Designing a minibinder for an Asp23/Gls24 family protein

Near the end of one helix of our target sits a leucine, its greasy side chain available to a partner. Beside it runs a hairpin with an exposed strand edge, where valines alternate with charged residues. The target is an Asp23/Gls24 family envelope stress response protein from Actinomycetota, and the binder is a 65-residue miniprotein.

The target sequence: MVSLKGRKIERGGIIVVTKKKATFIEEKGVRVEIAESVIAATAIENISDIPGIAGFRDGKIDKVVGRLARGKPTKSVIVTPKEKELVDVDLYLVVQPRVSIPKISNSVKKLIKENIQTLTKVNVDNTIIHVSGIDISKS

The starting binder: MSRVQREILRALREFIRAIERGEEPPEVNGIKITPYERERALRGRDPQEILLEYARERRDELESL

In silico complex, binder last:
């Protein structure tokens, strides 16, 4: 049995010390841990205001927002903790036909960074926008 | 006020209420706040006072956005 010493429950049989990287802020004598789903939901706040976005890889914008609000993961908005206060964001969009992908990408990157940094104080390092598809329905 | 901003404010208000009632501060909406002893200010100060001060300041900041 592999164990870590010093743990309260089982001194010589400490269970597991492994720790998933977590997104947290340390300031003013406190540590604020923020769930990845909260950061992901924050990242895409008001994303429907950007013209040319049809949805996400795994559903319409409203459905993805709803999943994140319930604390559920989605394949469309992936937040990867790096070091304290720092994350990478990968976003998987479906766009409308005949849109400028570079223009949408730049608008979305700005939105993500501003949302996360303003509302959570977490910094965004890299943002990658993946165009997963084009919605050819005509409505 | 954005929906996410409202959810964060709600979490902070629940944290403040719990601490003021002498209850253990909850994890609310995926946000957890704990004392962190790295600051010299924690020495000689009650961790619950530090948490309350922080949560109130953060609440005020978000309300002013």
């Amino acid at each position: 049995m592999v164990s870590l010493k010093g743990r309260k429950i089982e001194r010589g049989g400490i269970i597991v010390v492994t720790k998933k990287k977590a997104t947290f802020i340390e300031e003013k004598g406190v540590r604020v841990e923020i769930a990845e789903s909260v950061i992901a939901a924050t990242a895409i706040e008001n994303i429907s205001d950007i013209p040319g976005i049809a949805g996400f890889r795994d559903g319409k914008i409203d459905k993805v927002v709803g999943r994140l609000a319930r604390g559920k993961p989605t394949k469309s908005v992936i937040v990867t903790p790096k070091e304290k206060e720092l994350v990478d964001v990968d976003l998987y969009l479906v766009v409308q036909p005949r849109v400028s992908i570079p223009k949408i990408s730049n608008s979305v990157k700005k939105l993500i960074k501003e949302n996360i940094q303003t509302l959570t104080k977490v910094n965004v390092d890299n943002t990658i926008i993946h165009v997963s598809g084009i919605d050819i329905s005509k409505s | 006020m954005s929906r996410v901003q409202r959810e964060i404010l709600r979490a902070l208000r629940e944290f403040i209420r719990a601490i003021e009632r002498g209850e253990e501060p909850p994890e609310v909406n995926g946000i957890k706040i704990t004392p962190y002893e790295r600051e010299r200010a924690l020495r000689g100060r009650d961790p619950q006072e530090i948490l309350l001060e922080y949560a109130r300041e953060r609440r005020d900041e978000l309300e002013s956005l």

Every structure here, and every gain, loss or tie, is a computational estimate rather than a measurement.

At the start, binder residues V4, Q5, I8 and L62 gather around that leucine, the target's L119. Binder residues 30 to 36 run alongside the target's G29 to A35, joined by backbone hydrogen bonds, and the binder's third helix lies across the hairpin and reaches the target's K121. Each trial alters the best design so far, called the reference, and is compared with it.

True or false: compared with the reference, K32E changes binding very little. False; predicted binding deteriorates sharply. K32 sits in the binder's strand, where its backbone hydrogen-bonds to the target's E33. With glutamate there, the model finds no convincing way to dock the binder. Repulsion between neighboring acids is a plausible cause, though there is no reliable structure to check.

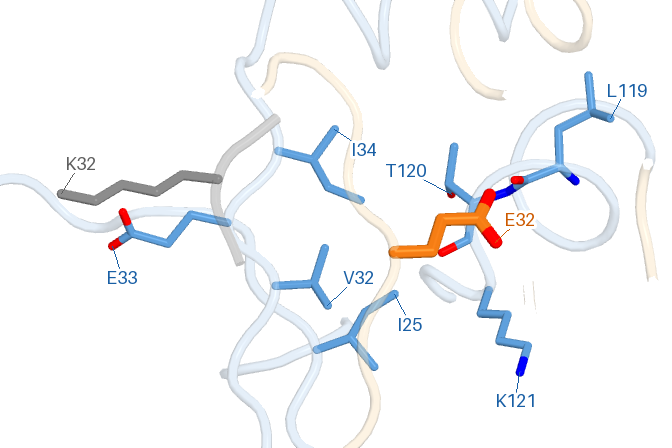
K32E laid onto the earlier pose near target V32, E33 and I34, with the old side chain gray, the new one orange and target residues blue. Dashes in these pictures mark polar contacts in a single prediction; a bond that most other predictions lack is treated as absent in the text.

After Y36E, how well does the binder bind? Probably far less well than before. Y36, in the loop following the binder's strand, hydrogen-bonds to target E26, rests against V30 and R31, and makes a backbone bond with G29. The variant's placement is again uncertain. An acid facing E26 seems a poor match.

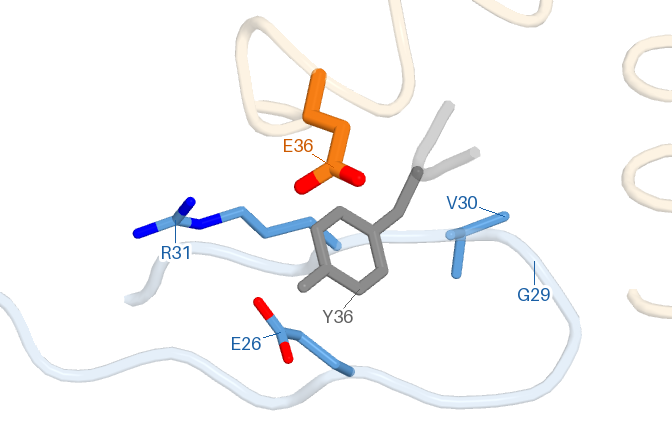
Y36E laid onto the earlier pose beside target E26, G29, V30 and R31.

True or false: K32Y would favor binding. False; it is predicted to disfavor it. The backbone bond to target E33 survives, so the contacts don't explain the decline. Perhaps lysine's positive charge complements E33 from a distance, which a neutral tyrosine cannot do.

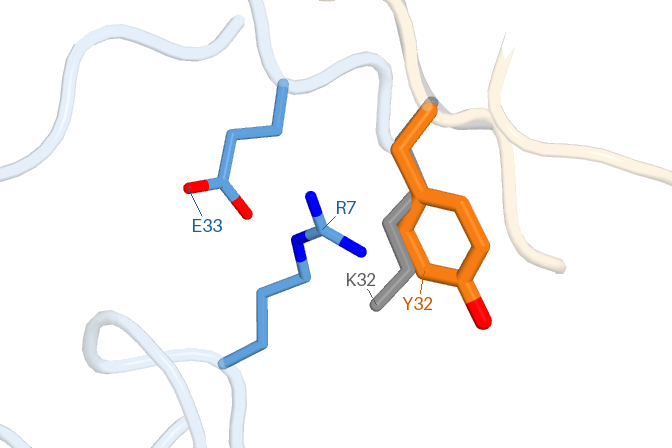
K32Y with target R7 and E33.

Is the binder worse after Y54W and R58Q together? Yes, it is expected to bind much worse. Both lie on its third helix. Y54 hydrogen-bonds to target E27 and covers K28, V30 and V32, while R58 bonds to the backbone of L119. Tryptophan is bulkier and lacks the hydroxyl, and glutamine has less reach. No dependable complex emerges, and the blame can't be divided from this pair alone.

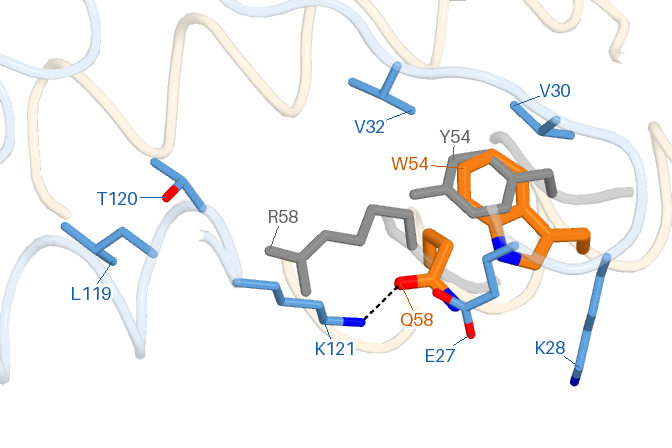
Y54W and R58Q among target E27, K28, V30, V32, L119 and K121.

Should T34F be avoided? No, it gives predicted binding a large boost. In the binder's strand, T34 offers only a backbone bond to target R31. Phenylalanine keeps that and lies against both R31 and E33, although binder I33 loses touch with target V30. These long charged side chains have hydrocarbon stems, and covering them with a ring probably helps. T34F joins the reference.

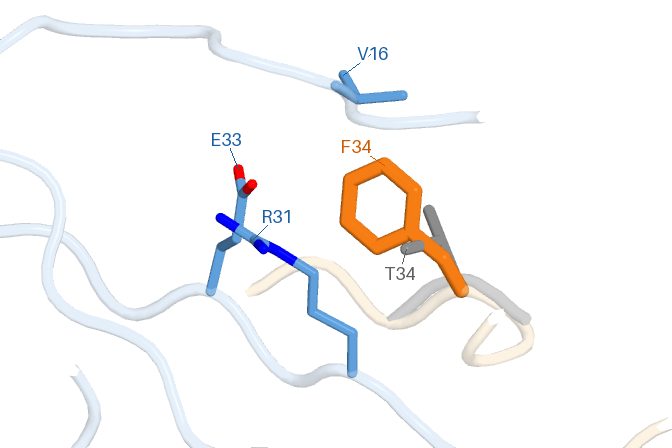
T34F with target V16, R31 and E33.

Is the interaction likely to be reinforced by Y36N? No, it is likely left as is. Asparagine preserves the hydrogen bond to target E26 and the backbone bond to G29, while giving up the ring's packing against E26 and V30. Elsewhere, binder I33 regains V30 and R58 adds a bond to the target's T118 backbone. The ring appears dispensable, but with no gain the reference keeps Y36.

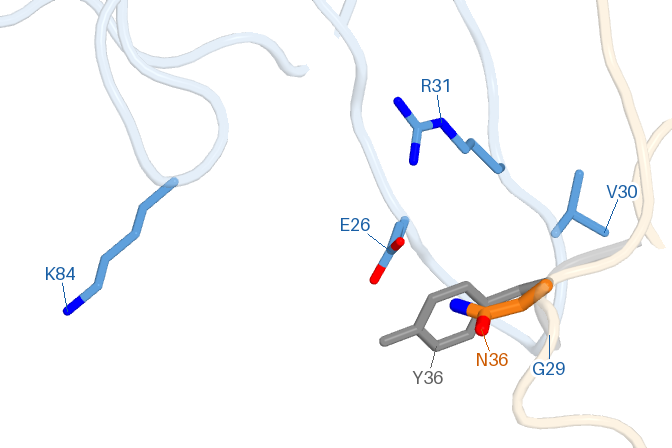
Y36N with target E26, G29, V30 and R31.

True or false: R58Q on its own changes binding very little. False; modelled binding deteriorates. The binder's arginine lies close to target K121, so removing its positive charge looks attractive, and glutamine does hydrogen-bond to that lysine. But the bond to the L119 backbone disappears, as does binder L62's contact with L119. Holding the helix against that leucine seems to matter more than relieving the repulsion.

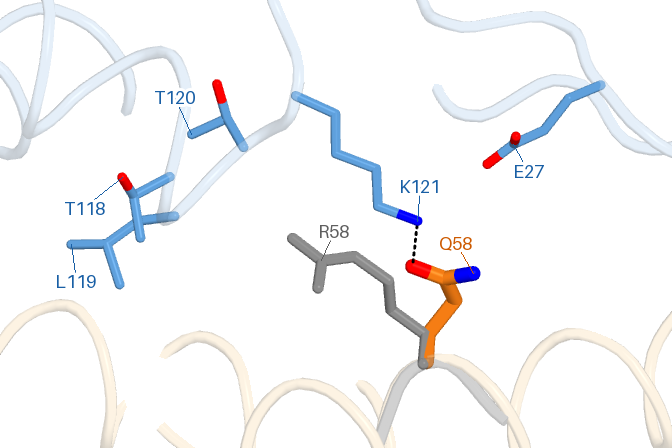
R58Q with target T118, L119, T120 and K121.

After I31R, how well does the binder bind? Probably much less well. Binder I31, in the strand, only grazes target V32 and E33, yet with arginine the complex cannot be placed reliably. So light a contact hardly explains this. The isoleucine may support the binder's own fold, or a long charged side chain may not fit here.

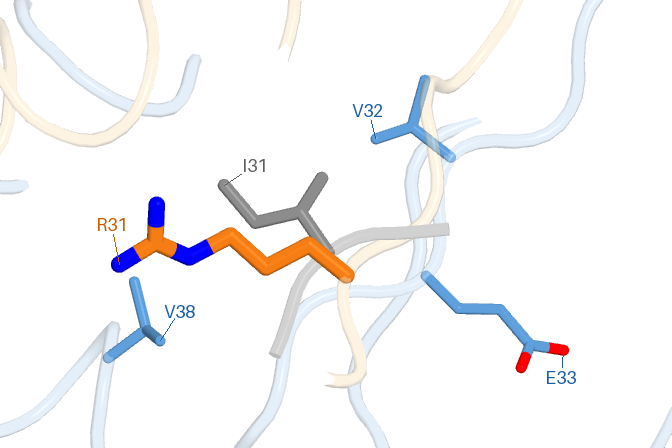
I31R laid onto the earlier pose near target V32, E33 and V38.

True or false: K32N would favor binding. False; the prediction is far less favorable. As with tyrosine, the binder's backbone still bonds to target E33. Acidic, aromatic and small polar replacements have all fared worse than lysine, which fits a role for its charge. Asparagine's poor fit to strands may add to the cost.

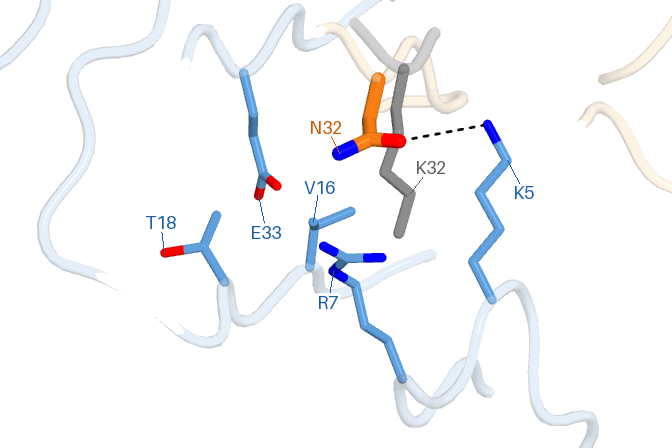
K32N with target K5, R7, V16, T18 and E33.

Is the binder worse after F34Y and E57Y? No, it is predicted to bind better. Y34 retains the ring's contacts with target R31 and E33 and adds a hydrogen bond to E33. On the third helix, position 57 trades a salt bridge with target K28 for packing against it and a hydrogen bond to K121. Meanwhile binder I33 picks up V30, and Y36 loses its packing on G29 and V30. Either tyrosine could be responsible for the gain, and both are carried forward.

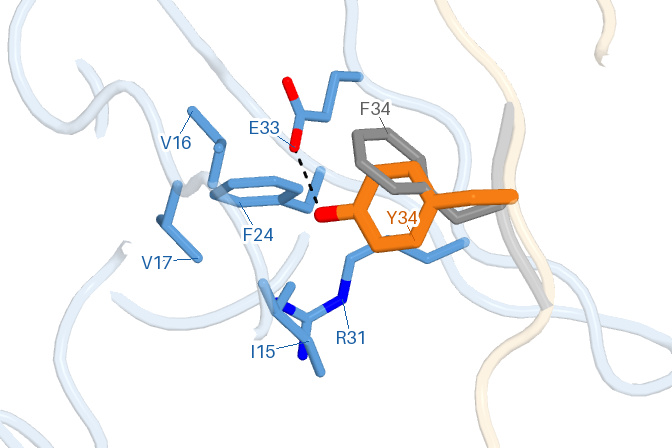
F34Y with target V17, F24, R31 and E33.

Should R3V with Y34L be avoided? Not necessarily; the pair is computed to be neutral. Position 3, in the binder's first helix, bonds to target E45 through its backbone, which valine does equally well. L34 keeps the backbone bond to R31 but loses the side-chain contacts with R31 and E33, while binder Y36 regains V30. The ring may be less essential than it first looked, or the other changes may compensate. The reference stays.

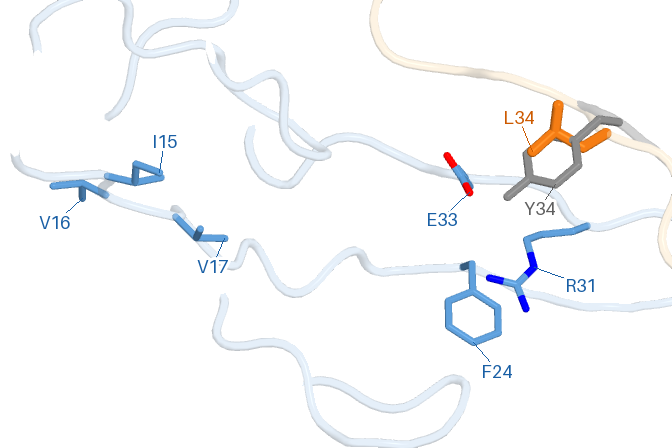
Y34L with target V17, F24, R31 and E33.

Is the interaction likely to be reinforced by I33T? No, it is likely undermined badly. From the binder's strand, I33 touches target V30 and V32, whereas threonine reaches only V32. Binder Y36 gains contact with G29 and V30, without rescuing the design. A smaller, polar side chain probably leaves this hydrophobic patch poorly covered.

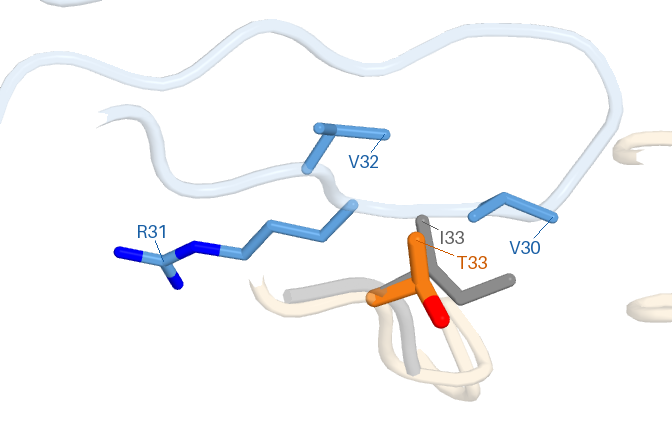
I33T with target V30, R31 and V32.

True or false: Y34F with Y36K changes binding very little. True, according to the prediction. Binder position 34 keeps its packing but loses the hydrogen bond to target E33. K36 gives up tyrosine's hydrogen bond to R31, forms a salt bridge with E26 and adds contact with G29 and V30. These changes may cancel, or each may matter little. Neither substitution is kept.

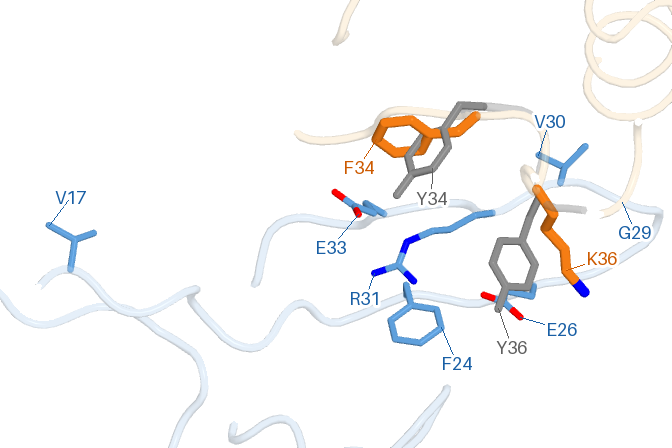
Y34F and Y36K with target E26, G29, V30, R31 and E33.

After I50S, how well does the binder bind? Probably less well than before. I50, on the binder's third helix, rests against target G29 in the hairpin turn. Serine merely brushes K28 and V30. Glycine has no side chain to offer, so covering this turn presumably takes some bulk from the binder.

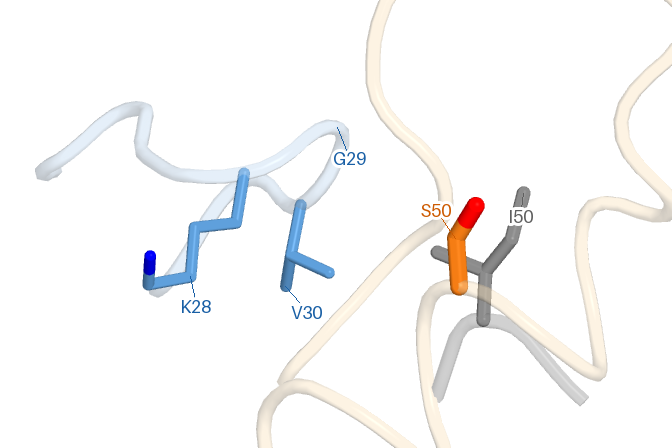
I50S with target K28, G29 and V30.

True or false: S2A with L51K would favor binding. False; the pair is predicted to disfavor it strongly. Near the binder's N-terminus, alanine touches target E45 just as serine does. On the third helix, lysine all but loses leucine's contact with target V30, and a new bond from binder Y36 to E26 doesn't make up for it. A charge beside the valine patch is the likelier culprit, though neither substitution is tested alone.

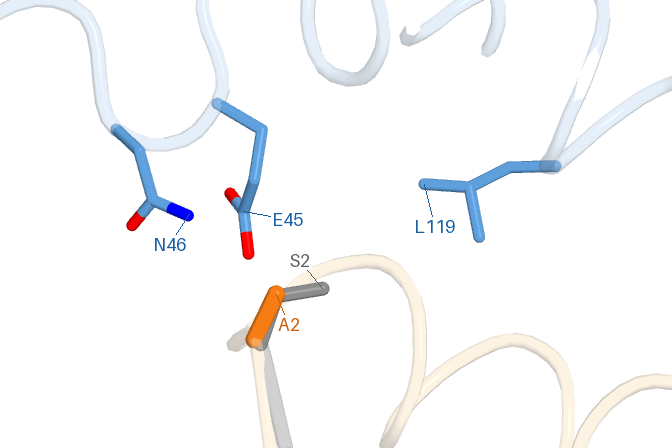
S2A with target E45, N46 and L119.

Is the binder worse after Q5E and I33M? Yes, it is expected to bind worse. Binder position 5 still touches target L119, and position 33 still touches V30 and V32, so the contacts offer no explanation. A charge next to the leucine could be costly, as could a flexible methionine replacing a branched residue well suited to strands.

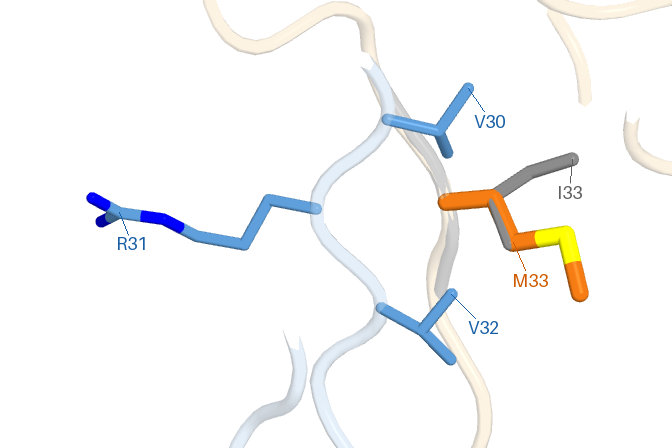
I33M with target V30, R31 and V32.

Should Y36T be avoided? No, it boosts predicted binding. In the binder's loop, threonine loses tyrosine's hydrogen bond to target R31 but keeps the backbone bond to G29, and nestles against E26, G29, V30 and R31. Binder Y57 also gains a hydrogen bond and packing with target E27, while I50 leaves G29. Lysine touches the same four residues without a net gain in its paired trial, so threonine's compact, branched shape may be what lets the surroundings settle. Y36T is kept.

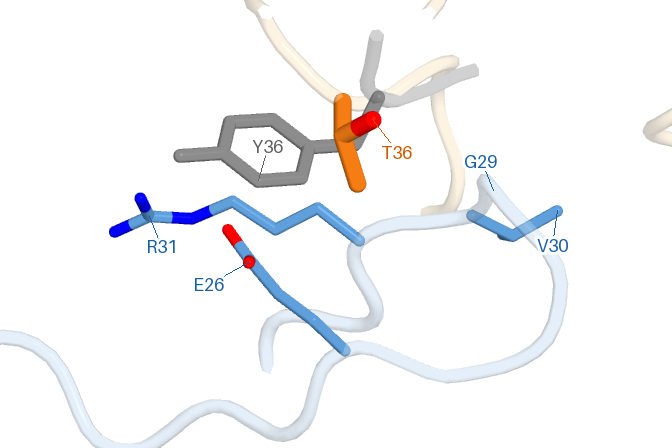
Y36T with target E26, G29, V30 and R31.

That makes the best design overall the starting binder with T34Y, Y36T and E57Y. Its interface is confidently modelled, and its predicted binding is far better than at the start.

The final sequence: MSRVQREILRALREFIRAIERGEEPPEVNGIKIYPTERERALRGRDPQEILLEYARYRRDELESL

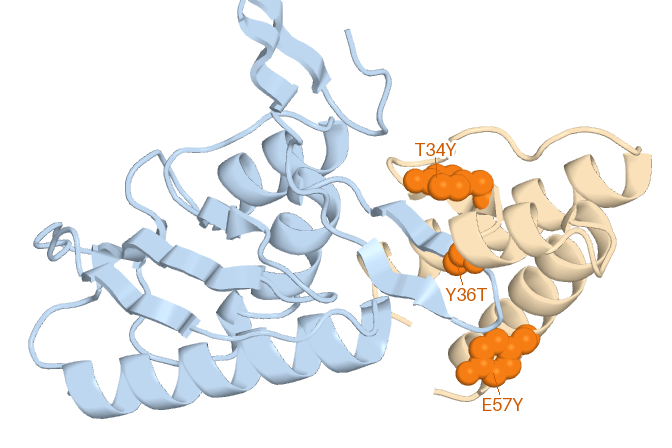
The final complex, with the target pale blue, the binder pale orange and the side chains that differ from the start as orange spheres.

What does this target want? The predictions favor a binder strand that pairs with the target's exposed edge and matches the chemistry on each face. Toward target V30 and V32, that means hydrophobic cover from binder I33 and L51, with Y54 alongside. Over target R31 and E33, an aromatic ring at binder position 34 gives the clearest gain, though leucine is tolerated alongside R3V. Lysine is preferred at 32, isoleucine at 31 and 50, and a compact threonine at 36.

Around target L119, the favored designs retain binder V4, Q5, I8 and L62, with R58 reaching the target's backbone. Y57 and E61 engage target K121, although Y57's benefit is never isolated. The predictions argue against acids at binder positions 32 and 36, arginine at 31, small polar residues at 33 or 50, and shortening R58 to glutamine. More tentatively, since they appear only in pairs, they also discourage lysine at 51 and tryptophan at 54.